The target is the bacterial flagellum-specific peptidoglycan hydrolase FlgJ.

Target sequence: MLKTKFPVAFICLFFIVTPISAQRLSALTYVKANKDRAIAFMHQFGLPASIILAVAMHESAHGNSKIARHLNNHFGIKGPNRNRRIRSAYKDYESVDESYLDFVHCLQTRPAFQQLFDKYPINDYQSWVKGIARGGYAGSRQWARQVINMIERYHLDELDSIPGQKIMQ

Starting minibinder sequence: ELLSEKKAKELAKLVKKALKKKYGKKVKKLVLYIASSDSLVVNSDESISLKPSSLAPKKGKLMVGIFTVELSNGKSFKVSFQYEEE

Here is the predicted structure of the unmutated complex.
């Protein structure tokens, strides 16, 4: 009695599923962790949540850069650094929340940026990003395109329509 | 609306208490901003608490910051605030 075993390389009848890239998973994890603070600051300060997140993601490599991990600096803002282990021109913060607030403060108070808050509606992230770039936020002429691509790739513009609640006491 | 009027007043009270504890000053003209990207419903029987948070640099008299609000059901959301210091 001779029998041949075919290995059941019955290959699972499933089609090949392309795995989610590590960069996409890192980006989605960052968005999940940070979207609520971006939306709250959108309502408080009157700027798109999408640009807050996209600039943070671009400048911090989705929170994975050395400066983001050790200094809580998600926006690449230069300034005082009291960190004893990581010497840098980049500002240190006690929390990630403080770096987000400092980014908004920079846009509100510097002449190159402050007029954007009156000029563009919250749903016009392209004009906002181009305006920030023209104001000299970054030294690279590719910066505006890269930030806009971040918004569009991860659909961050959808956050700009999320309503808020204002409580006055 | 994320919060009922009653819950919104409860949250404002918690924030004022936390700010007084941290800075030792009576808070005047508190404004809160809340939003959640999730379909958040805060039932009247849920308790709320604040996680410690950070304060942004003062700009003139304006104090700004953000708290994480924790719910008894394990969910959370952010509330940002501003107030003027006299």
């Amino acid at each position: 009695m001779l029998k041949t075993k075919f290995p059941v390389a019955f290959i699972c009848l499933f089609f090949i599923v392309t795995p989610i890239s590590a960069q996409r998973l890192s980006a989605l994890t960052y968005v999940k962790a940070n979207k609520d603070r971006a939306i709250a600051f959108m309502h408080q300060f009157g700027l798109p949540a999408s640009i807050i997140l996209a600039v943070a993601m671009h400048e911090s490599a989705h929170g994975n850069s050395k400066i983001a991990r050790h200094l809580n600096n998600h926006f690449g803002i230069k300034g005082p650094n009291r960190n004893r282990r990581i010497r840098s021109a980049y500002k240190d913060y006690e929390s990630v929340d403080e770096s987000y607030l400092d980014f908004v403060h920079c846009l509100q108070t510097r002449p190159a940026f402050q007029q954007l808050f009156d000029k563009y509606p919250i749903n016009d992230y392209q004009s906002w990003v181009k305006g920030i770039a023209r104001g000299g936020y970054a030294g690279s002429r590719q910066w505006a395109r890269q930030v806009i691509n971040m918004i569009e790739r991860y659909h961050l513009d959808e956050l700009d329509s999320i309503p808020g609640q204002k409580i006055m006491q | 609306e994320l919060l009922s009027e009653k819950k919104a007043k409860e949250l404002a009270k918690l924030v004022k208490k936390a700010l007084k504890k941290k800075y030792g000053k009576k808070v005047k003209k508190l404004v809160l901003y809340i939003a959640s990207s999730d379909s958040l419903v805060v039932n009247s029987d849920e308790s709320i608490s604040l996680k410690p948070s950070s304060l942004a640099p003062k700009k003139g008299k304006l104090m700004v910051g953000i708290f994480t609000v924790e719910l008894s059901n394990g969910k959370s959301f952010k509330v940002s605030f501003q107030y003027e210091e006299e």

All structures and binding effects here are model predictions, and experiments might show something different.

What happens when the starting binder takes p.Tyr33Asp, p.Ala35Gln, p.Ser37Ala and p.Gly65Asn? In its first strand, Tyr33 rests against target His43, Gln44 and Lys166, and Ala35 against Ile39. Loop residue Ser37 hydrogen-bonds to target Lys35 and Asp36, while Gly65 grazes Leu101.

Prediction: The variant ranks far lower, and the starting design remains the incumbent, the best so far. No reliable pose emerges. Replacing an interface ring with a short, charged side chain may be costly, but no change is tested alone.

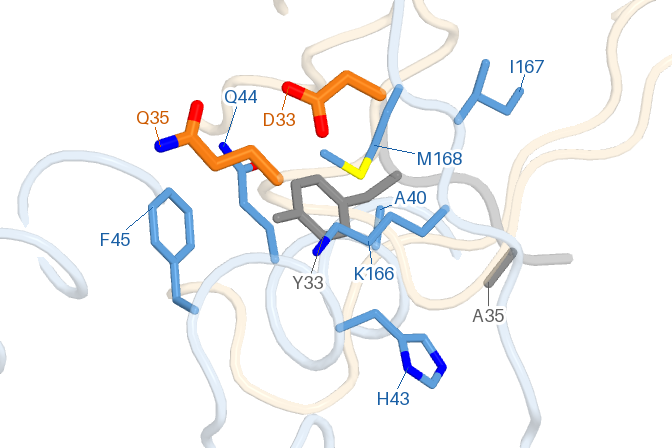
Variant side chains for p.Tyr33Asp and p.Ala35Gln are laid onto the earlier pose near target His43, Gln44 and Lys166, with old side chains gray, new ones orange and target residues blue. In every panel, a dashed line is a polar contact in that particular model; the discussion ignores those that don't recur across predictions.

How does the binder fare with p.Ala56Ser, p.Lys59Ile, p.Lys78Pro and p.Ser80Ala? In a binder loop, Ala56 touches target Leu101 and Lys59 brushes His105. In the fourth strand, Lys78 forms a salt bridge with target Asp97 but lies near positively charged Arg37, and Ser80 touches Phe41 and hydrogen-bonds to Gln44.

Prediction: The set is computed to be favorable and becomes the incumbent. Ser56 still meets target Leu101, Ile59 settles against Phe45 and His105, Pro78 touches Asp36 and Arg37, and Ala80 keeps Phe41. Added nonpolar contact and relief of charge repulsion plausibly outweigh the lost polar bonds.

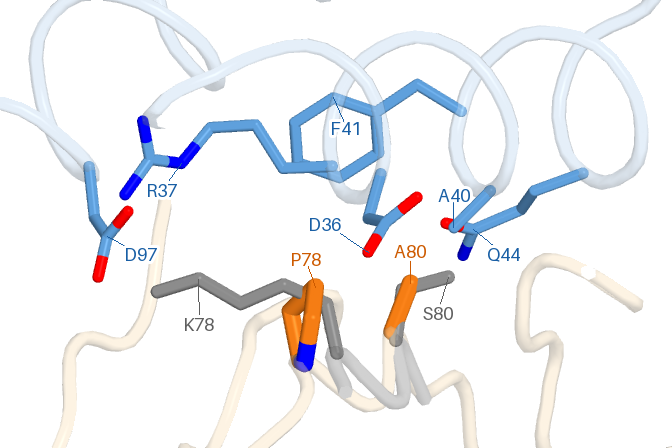
The changes p.Lys78Pro and p.Ser80Ala appear with target Asp36, Arg37, Phe41, Gln44 and Asp97.

What follows from p.Ala12Val, p.Val31Ile, p.Leu32Phe and p.Gln82Arg? The binder's helical Ala12 touches target Gln169, Val31 contacts Lys166 and Met168, Leu32 pairs backbones with Ile167, and Gln82 hydrogen-bonds to Gln44.

Prediction: A large loss leaves the incumbent in place. The new residues keep much the same partners, with Arg82 bonding to the backbone of target Gln44, although binder Ile34 shifts from Gln165 to Ile167 and binder Asp38 approaches the like-charged Asp36. Larger side chains may strain the strand pairing, but the contacts do not clearly explain so large a drop.

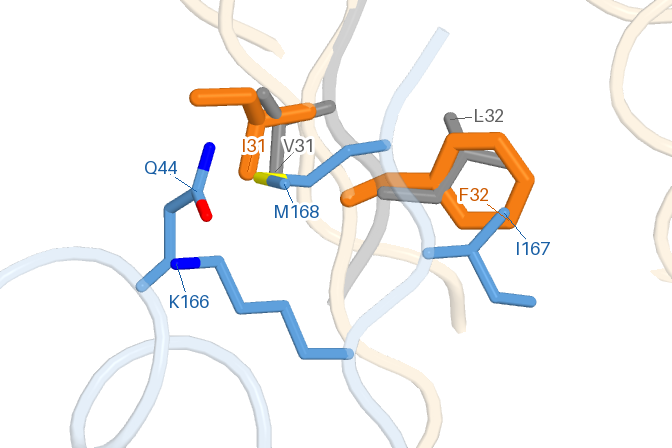
Binder changes p.Val31Ile and p.Leu32Phe are shown beside target Gln44, Lys166, Ile167 and Met168.

What is the effect of p.Ser54Asn with p.Val64Gln? Binder loop residue Ser54 hydrogen-bonds to target Ser95 and touches Glu98, and Val64, in the third strand, leans on Phe45.

Prediction: The ranking is essentially unchanged, so the incumbent stays. Asn54 only skims its former partners, while Gln64 still meets target Phe45. The serine's hydrogen bond appears dispensable in this combination.

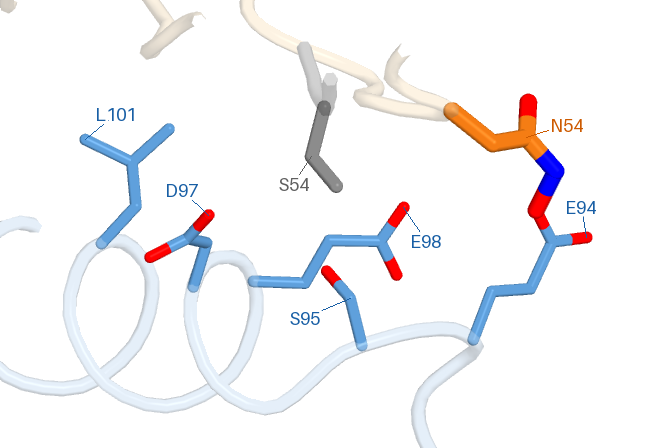
The change p.Ser54Asn is drawn near target Ser95 and Glu98.

Where do p.Ala8Asp, p.Leu30Phe, p.Ile34Tyr and p.Ile66Glu lead? Binder Ala8 touches target Ile167, Leu30 and Ile34 form backbone hydrogen bonds with Gln169 and Gln165 respectively, and Ile66 lies against Phe41 and Asp97.

Prediction: These changes are predicted to destabilize the complex severely and are dropped. The binder cannot be placed with confidence. Two acids replace residues facing hydrophobic side chains, one also near target Asp97, which could be costly, as could the added rings.

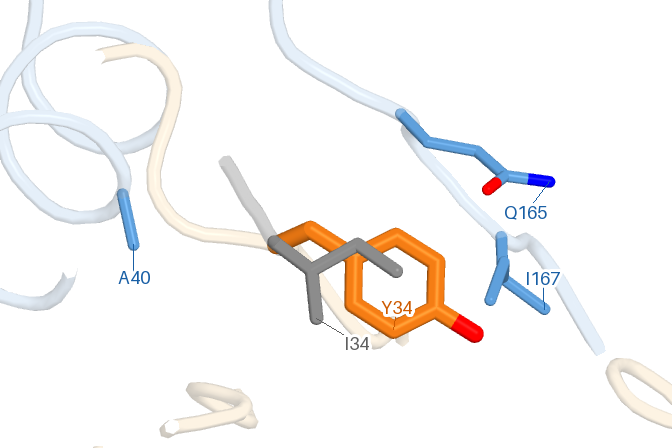
Overlaid on the earlier pose, p.Ile34Tyr appears with target Ala40, Gln165 and Ile167.

How do p.Lys29Ile and p.Tyr33Ser compare with the incumbent? Binder loop residue Lys29 hardly reaches target Gln169, whereas Tyr33 spans His43, Gln44 and Lys166.

Prediction: The variant ranks lower and is set aside. Ile29 touches target Gln169, and Ser33 hydrogen-bonds to Gln44 but loses Lys166. Binder Phe81 and Gln82 also lose their bonds to Gln44. The new bonds may merely replace old ones, without restoring the ring's coverage.

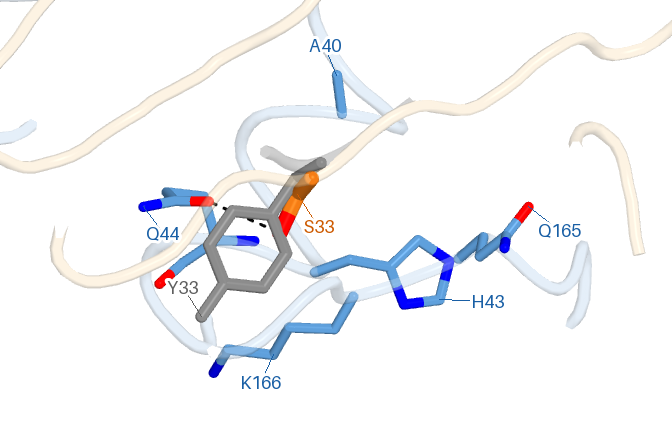
The change p.Tyr33Ser is shown among target His43, Gln44 and Lys166.

What comes of p.Leu2Met with p.Phe81Arg? Both binder residues hydrogen-bond through their backbones, Leu2 to target Gln165 and Phe81 to Gln44.

Prediction: The pair is computed to be strongly unfavorable and is discarded, with no dependable pose. Backbone bonds need no particular side chain, so the old contacts explain little. Phe81 might support the binder's own fold, a role arginine would fill poorly.

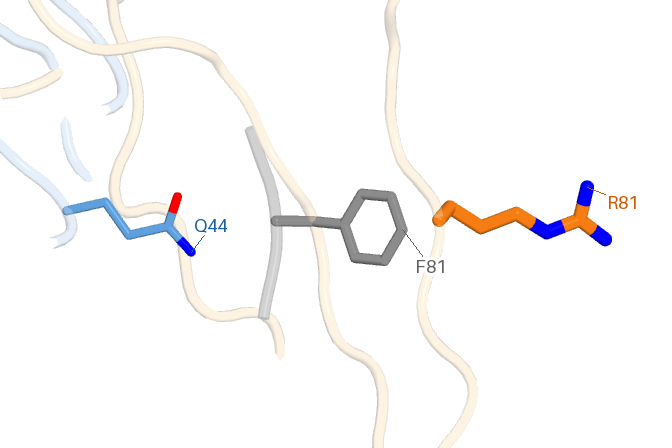
The change p.Phe81Arg is superimposed on the earlier pose beside target Gln44.

What do p.Leu11Phe and p.Ser56Ile do? The binder's helical Leu11 has only marginal contact with target Ile167, and Ser56 sits against Leu101.

Prediction: The variant falls far below the incumbent, and no trustworthy arrangement is found. A branched side chain may not fit at position 56, where alanine and serine do, though the new ring at 11 could equally be responsible.

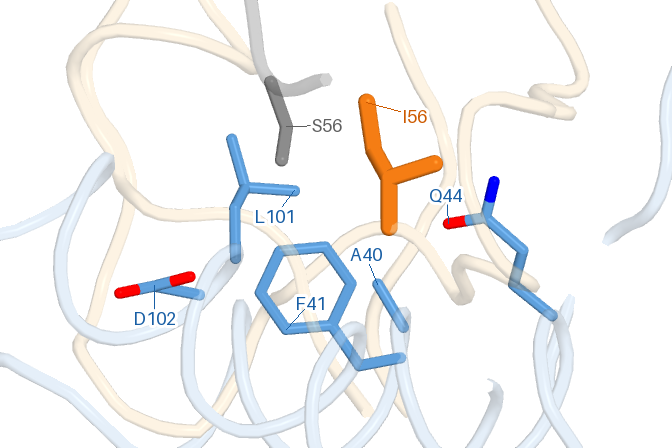
Placed on the earlier pose, p.Ser56Ile is drawn with target Phe41, Leu101 and Asp102.

How does the complex respond to p.Ile34Gln and p.Ile66Tyr? Binder Ile34 pairs with and rests on target Gln165, while Ile66 contacts Phe41 and Asp97.

Prediction: A large loss results, and the incumbent holds. The binding geometry is again uncertain. Both variants replacing these isoleucines fare badly, suggesting that at least one is needed for its shape or its preference for strands.

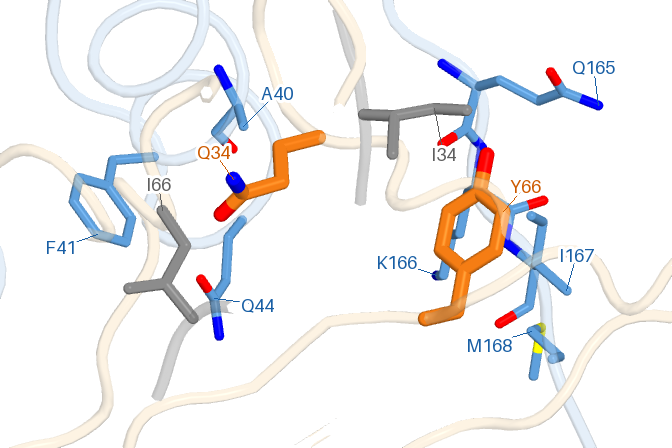
The changes p.Ile66Tyr and p.Ile34Gln are laid onto the earlier pose near target Phe41, Gln165 and Ile167.

What about p.Leu62Ile and p.Val64Phe in the binder's third strand? Leu62 has no persistent target partner, and Val64 touches target Phe45.

Prediction: The pair is computed to be roughly neutral and is not kept. Ile62 stays clear of the target, and Phe64 still meets Phe45. Position 64 seems permissive, accepting a ring as well as a polar side chain.

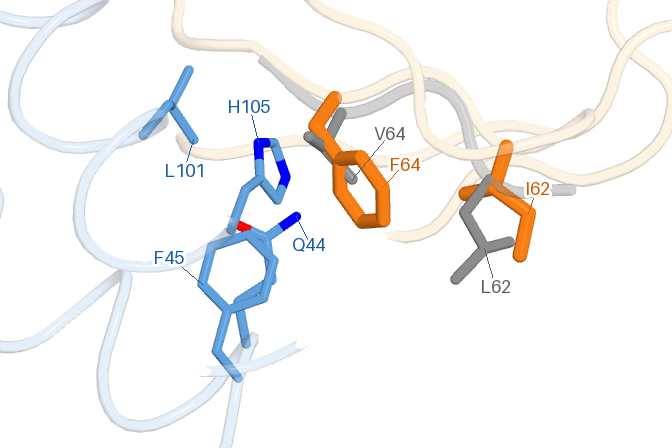
The changes p.Val64Phe and p.Leu62Ile appear with target Phe45, Leu101 and His105.

What results from p.Leu3Arg and p.Leu30Met? The backbones of binder Leu3 and Leu30 hydrogen-bond to target Gln165 and Gln169 respectively.

Prediction: The variant is computed to be unfavorable, so the incumbent remains. Met30 keeps the backbone pairing and adds contact with target Gln169, but Arg3 disengages and binder Glu1 no longer rests on Gln165. A loosened binder N-terminus is a plausible cause.

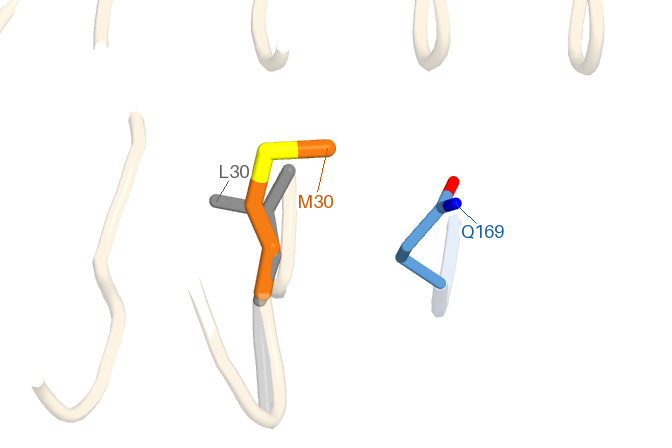
The change p.Leu30Met is shown beside target Gln169.

How do p.Ala80Met and p.Gln82His affect the fourth strand's contacts? Binder Ala80 touches target Phe41, and Gln82 hydrogen-bonds to Gln44.

Prediction: The pair is predicted to destabilize the complex and is not adopted. Met80 reaches target Ala40 as well as Phe41, while His82 loses the hydrogen bond. Methionine may crowd a site suited to small residues, though its effect cannot be separated from that of histidine.

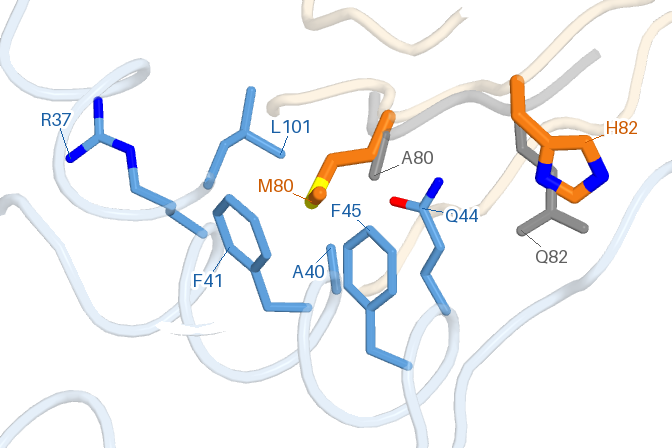
The changes p.Ala80Met and p.Gln82His are drawn with target Ala40, Phe41 and Gln44.

What happens with p.Ser36Glu and p.Ser56Gly, both in binder loops? Ser36 scarcely meets target Ile162, and Ser56 contacts Leu101.

Prediction: A gain makes this variant the new incumbent. Glu36 forms a backbone hydrogen bond with target Pro163 and lies along Pro163, Gly164 and Gln165, apparently extending the strand pairing. Gly56 largely withdraws from Leu101, while binder Pro57 gains contact with His105, perhaps through added loop flexibility. Either change could carry the gain.

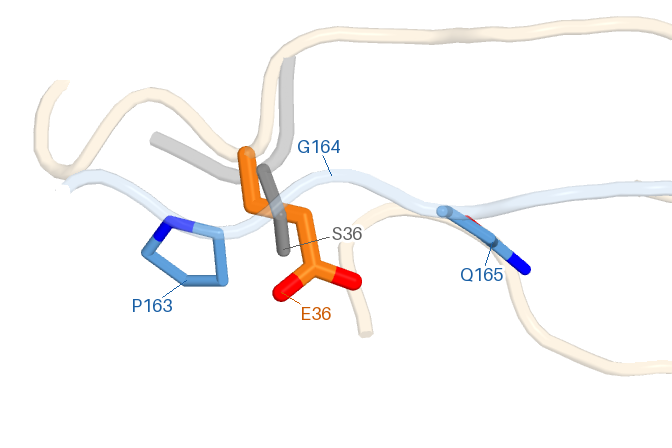
The change p.Ser36Glu appears alongside target Pro163, Gly164 and Gln165.

How do p.Val64Tyr and p.Gln82Ser fare on this background? Binder Val64 leans on target Phe45, and Gln82 hydrogen-bonds to Gln44.

Prediction: The variant ranks about level with the incumbent, which is retained. Tyr64 keeps target Phe45 and adds Leu101, including a hydrogen bond to its backbone, while Ser82 nearly loses Gln44. The effects may cancel, or both may be minor.

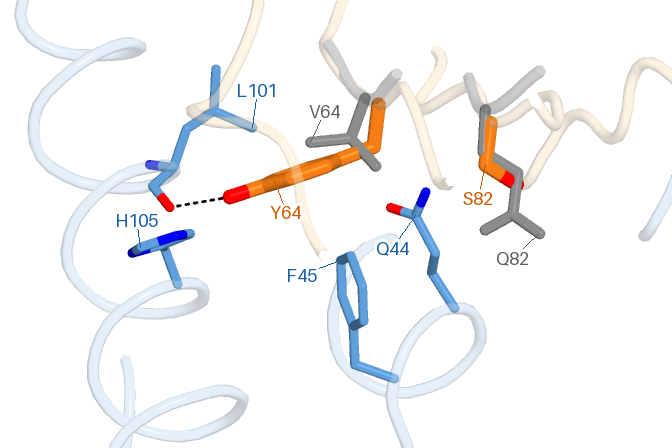
The changes p.Val64Tyr and p.Gln82Ser are shown with target Gln44, Phe45 and Leu101.

What is the result of p.Leu3His, p.Lys9His, p.Leu32Phe and p.Tyr33Phe? Binder Leu3 bonds through its backbone to target Gln165, Lys9 grazes Gln169, Leu32 pairs with Ile167, and Tyr33 contacts His43, Gln44 and Lys166.

Prediction: The variant ranks far lower and is dropped. The pose shifts, none of the new residues holds a lasting target contact, and binder Glu1 and Leu2 lose contacts with Gln165. Phe32 features in both this and an earlier large loss, making its bulk a suspect, though it is never isolated.

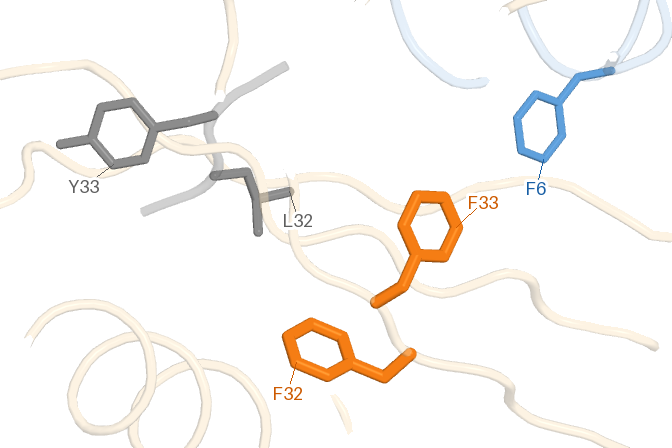
The old binder is laid onto the new pose to show p.Tyr33Phe and p.Leu32Phe with target Phe6.

The best design overall ranks higher than the start and has a confidently predicted interface. It carries p.Ser36Glu, p.Ala56Gly (by way of serine), p.Lys59Ile, p.Lys78Pro and p.Ser80Ala.

Final sequence: ELLSEKKAKELAKLVKKALKKKYGKKVKKLVLYIAESDSLVVNSDESISLKPSSLGPKIGKLMVGIFTVELSNGKSFPVAFQYEEE

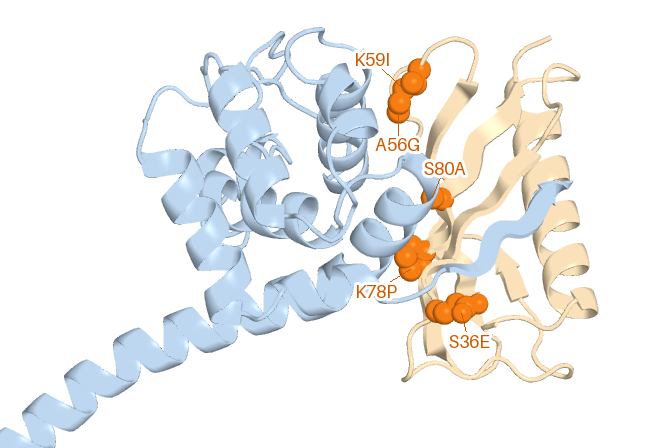
The whole final complex shows the target in pale blue, the binder in pale orange and side chains differing from the start as orange spheres.

The predictions favor a binder that pairs with the target's C-terminal stretch, Pro163 to Gln169, through the backbones of Leu30, Leu32, Ile34 and Glu36, with its own N-terminus holding target Gln165. Aliphatic side chains at 30, 32 and 34 look safest, along with leucine at 3 and tyrosine at 33 to cover target His43, Gln44 and Lys166.

Against the target's helices, they favor compact nonpolar residues: binder Ile59 at target Phe45 and His105, Ile66 and Ala80 at Phe41, and uncharged Pro78 beside Arg37. Binder position 56 does best small and Phe81 is worth retaining, whereas position 64 tolerates varied side chains.

They disfavor variants that put acids against hydrophobic target residues, add rings at binder positions 30, 32 or 34, or add bulk at 56 or 80. Because every change comes with others, these preferences are inferences, and extra contacts alone do not ensure a predicted gain.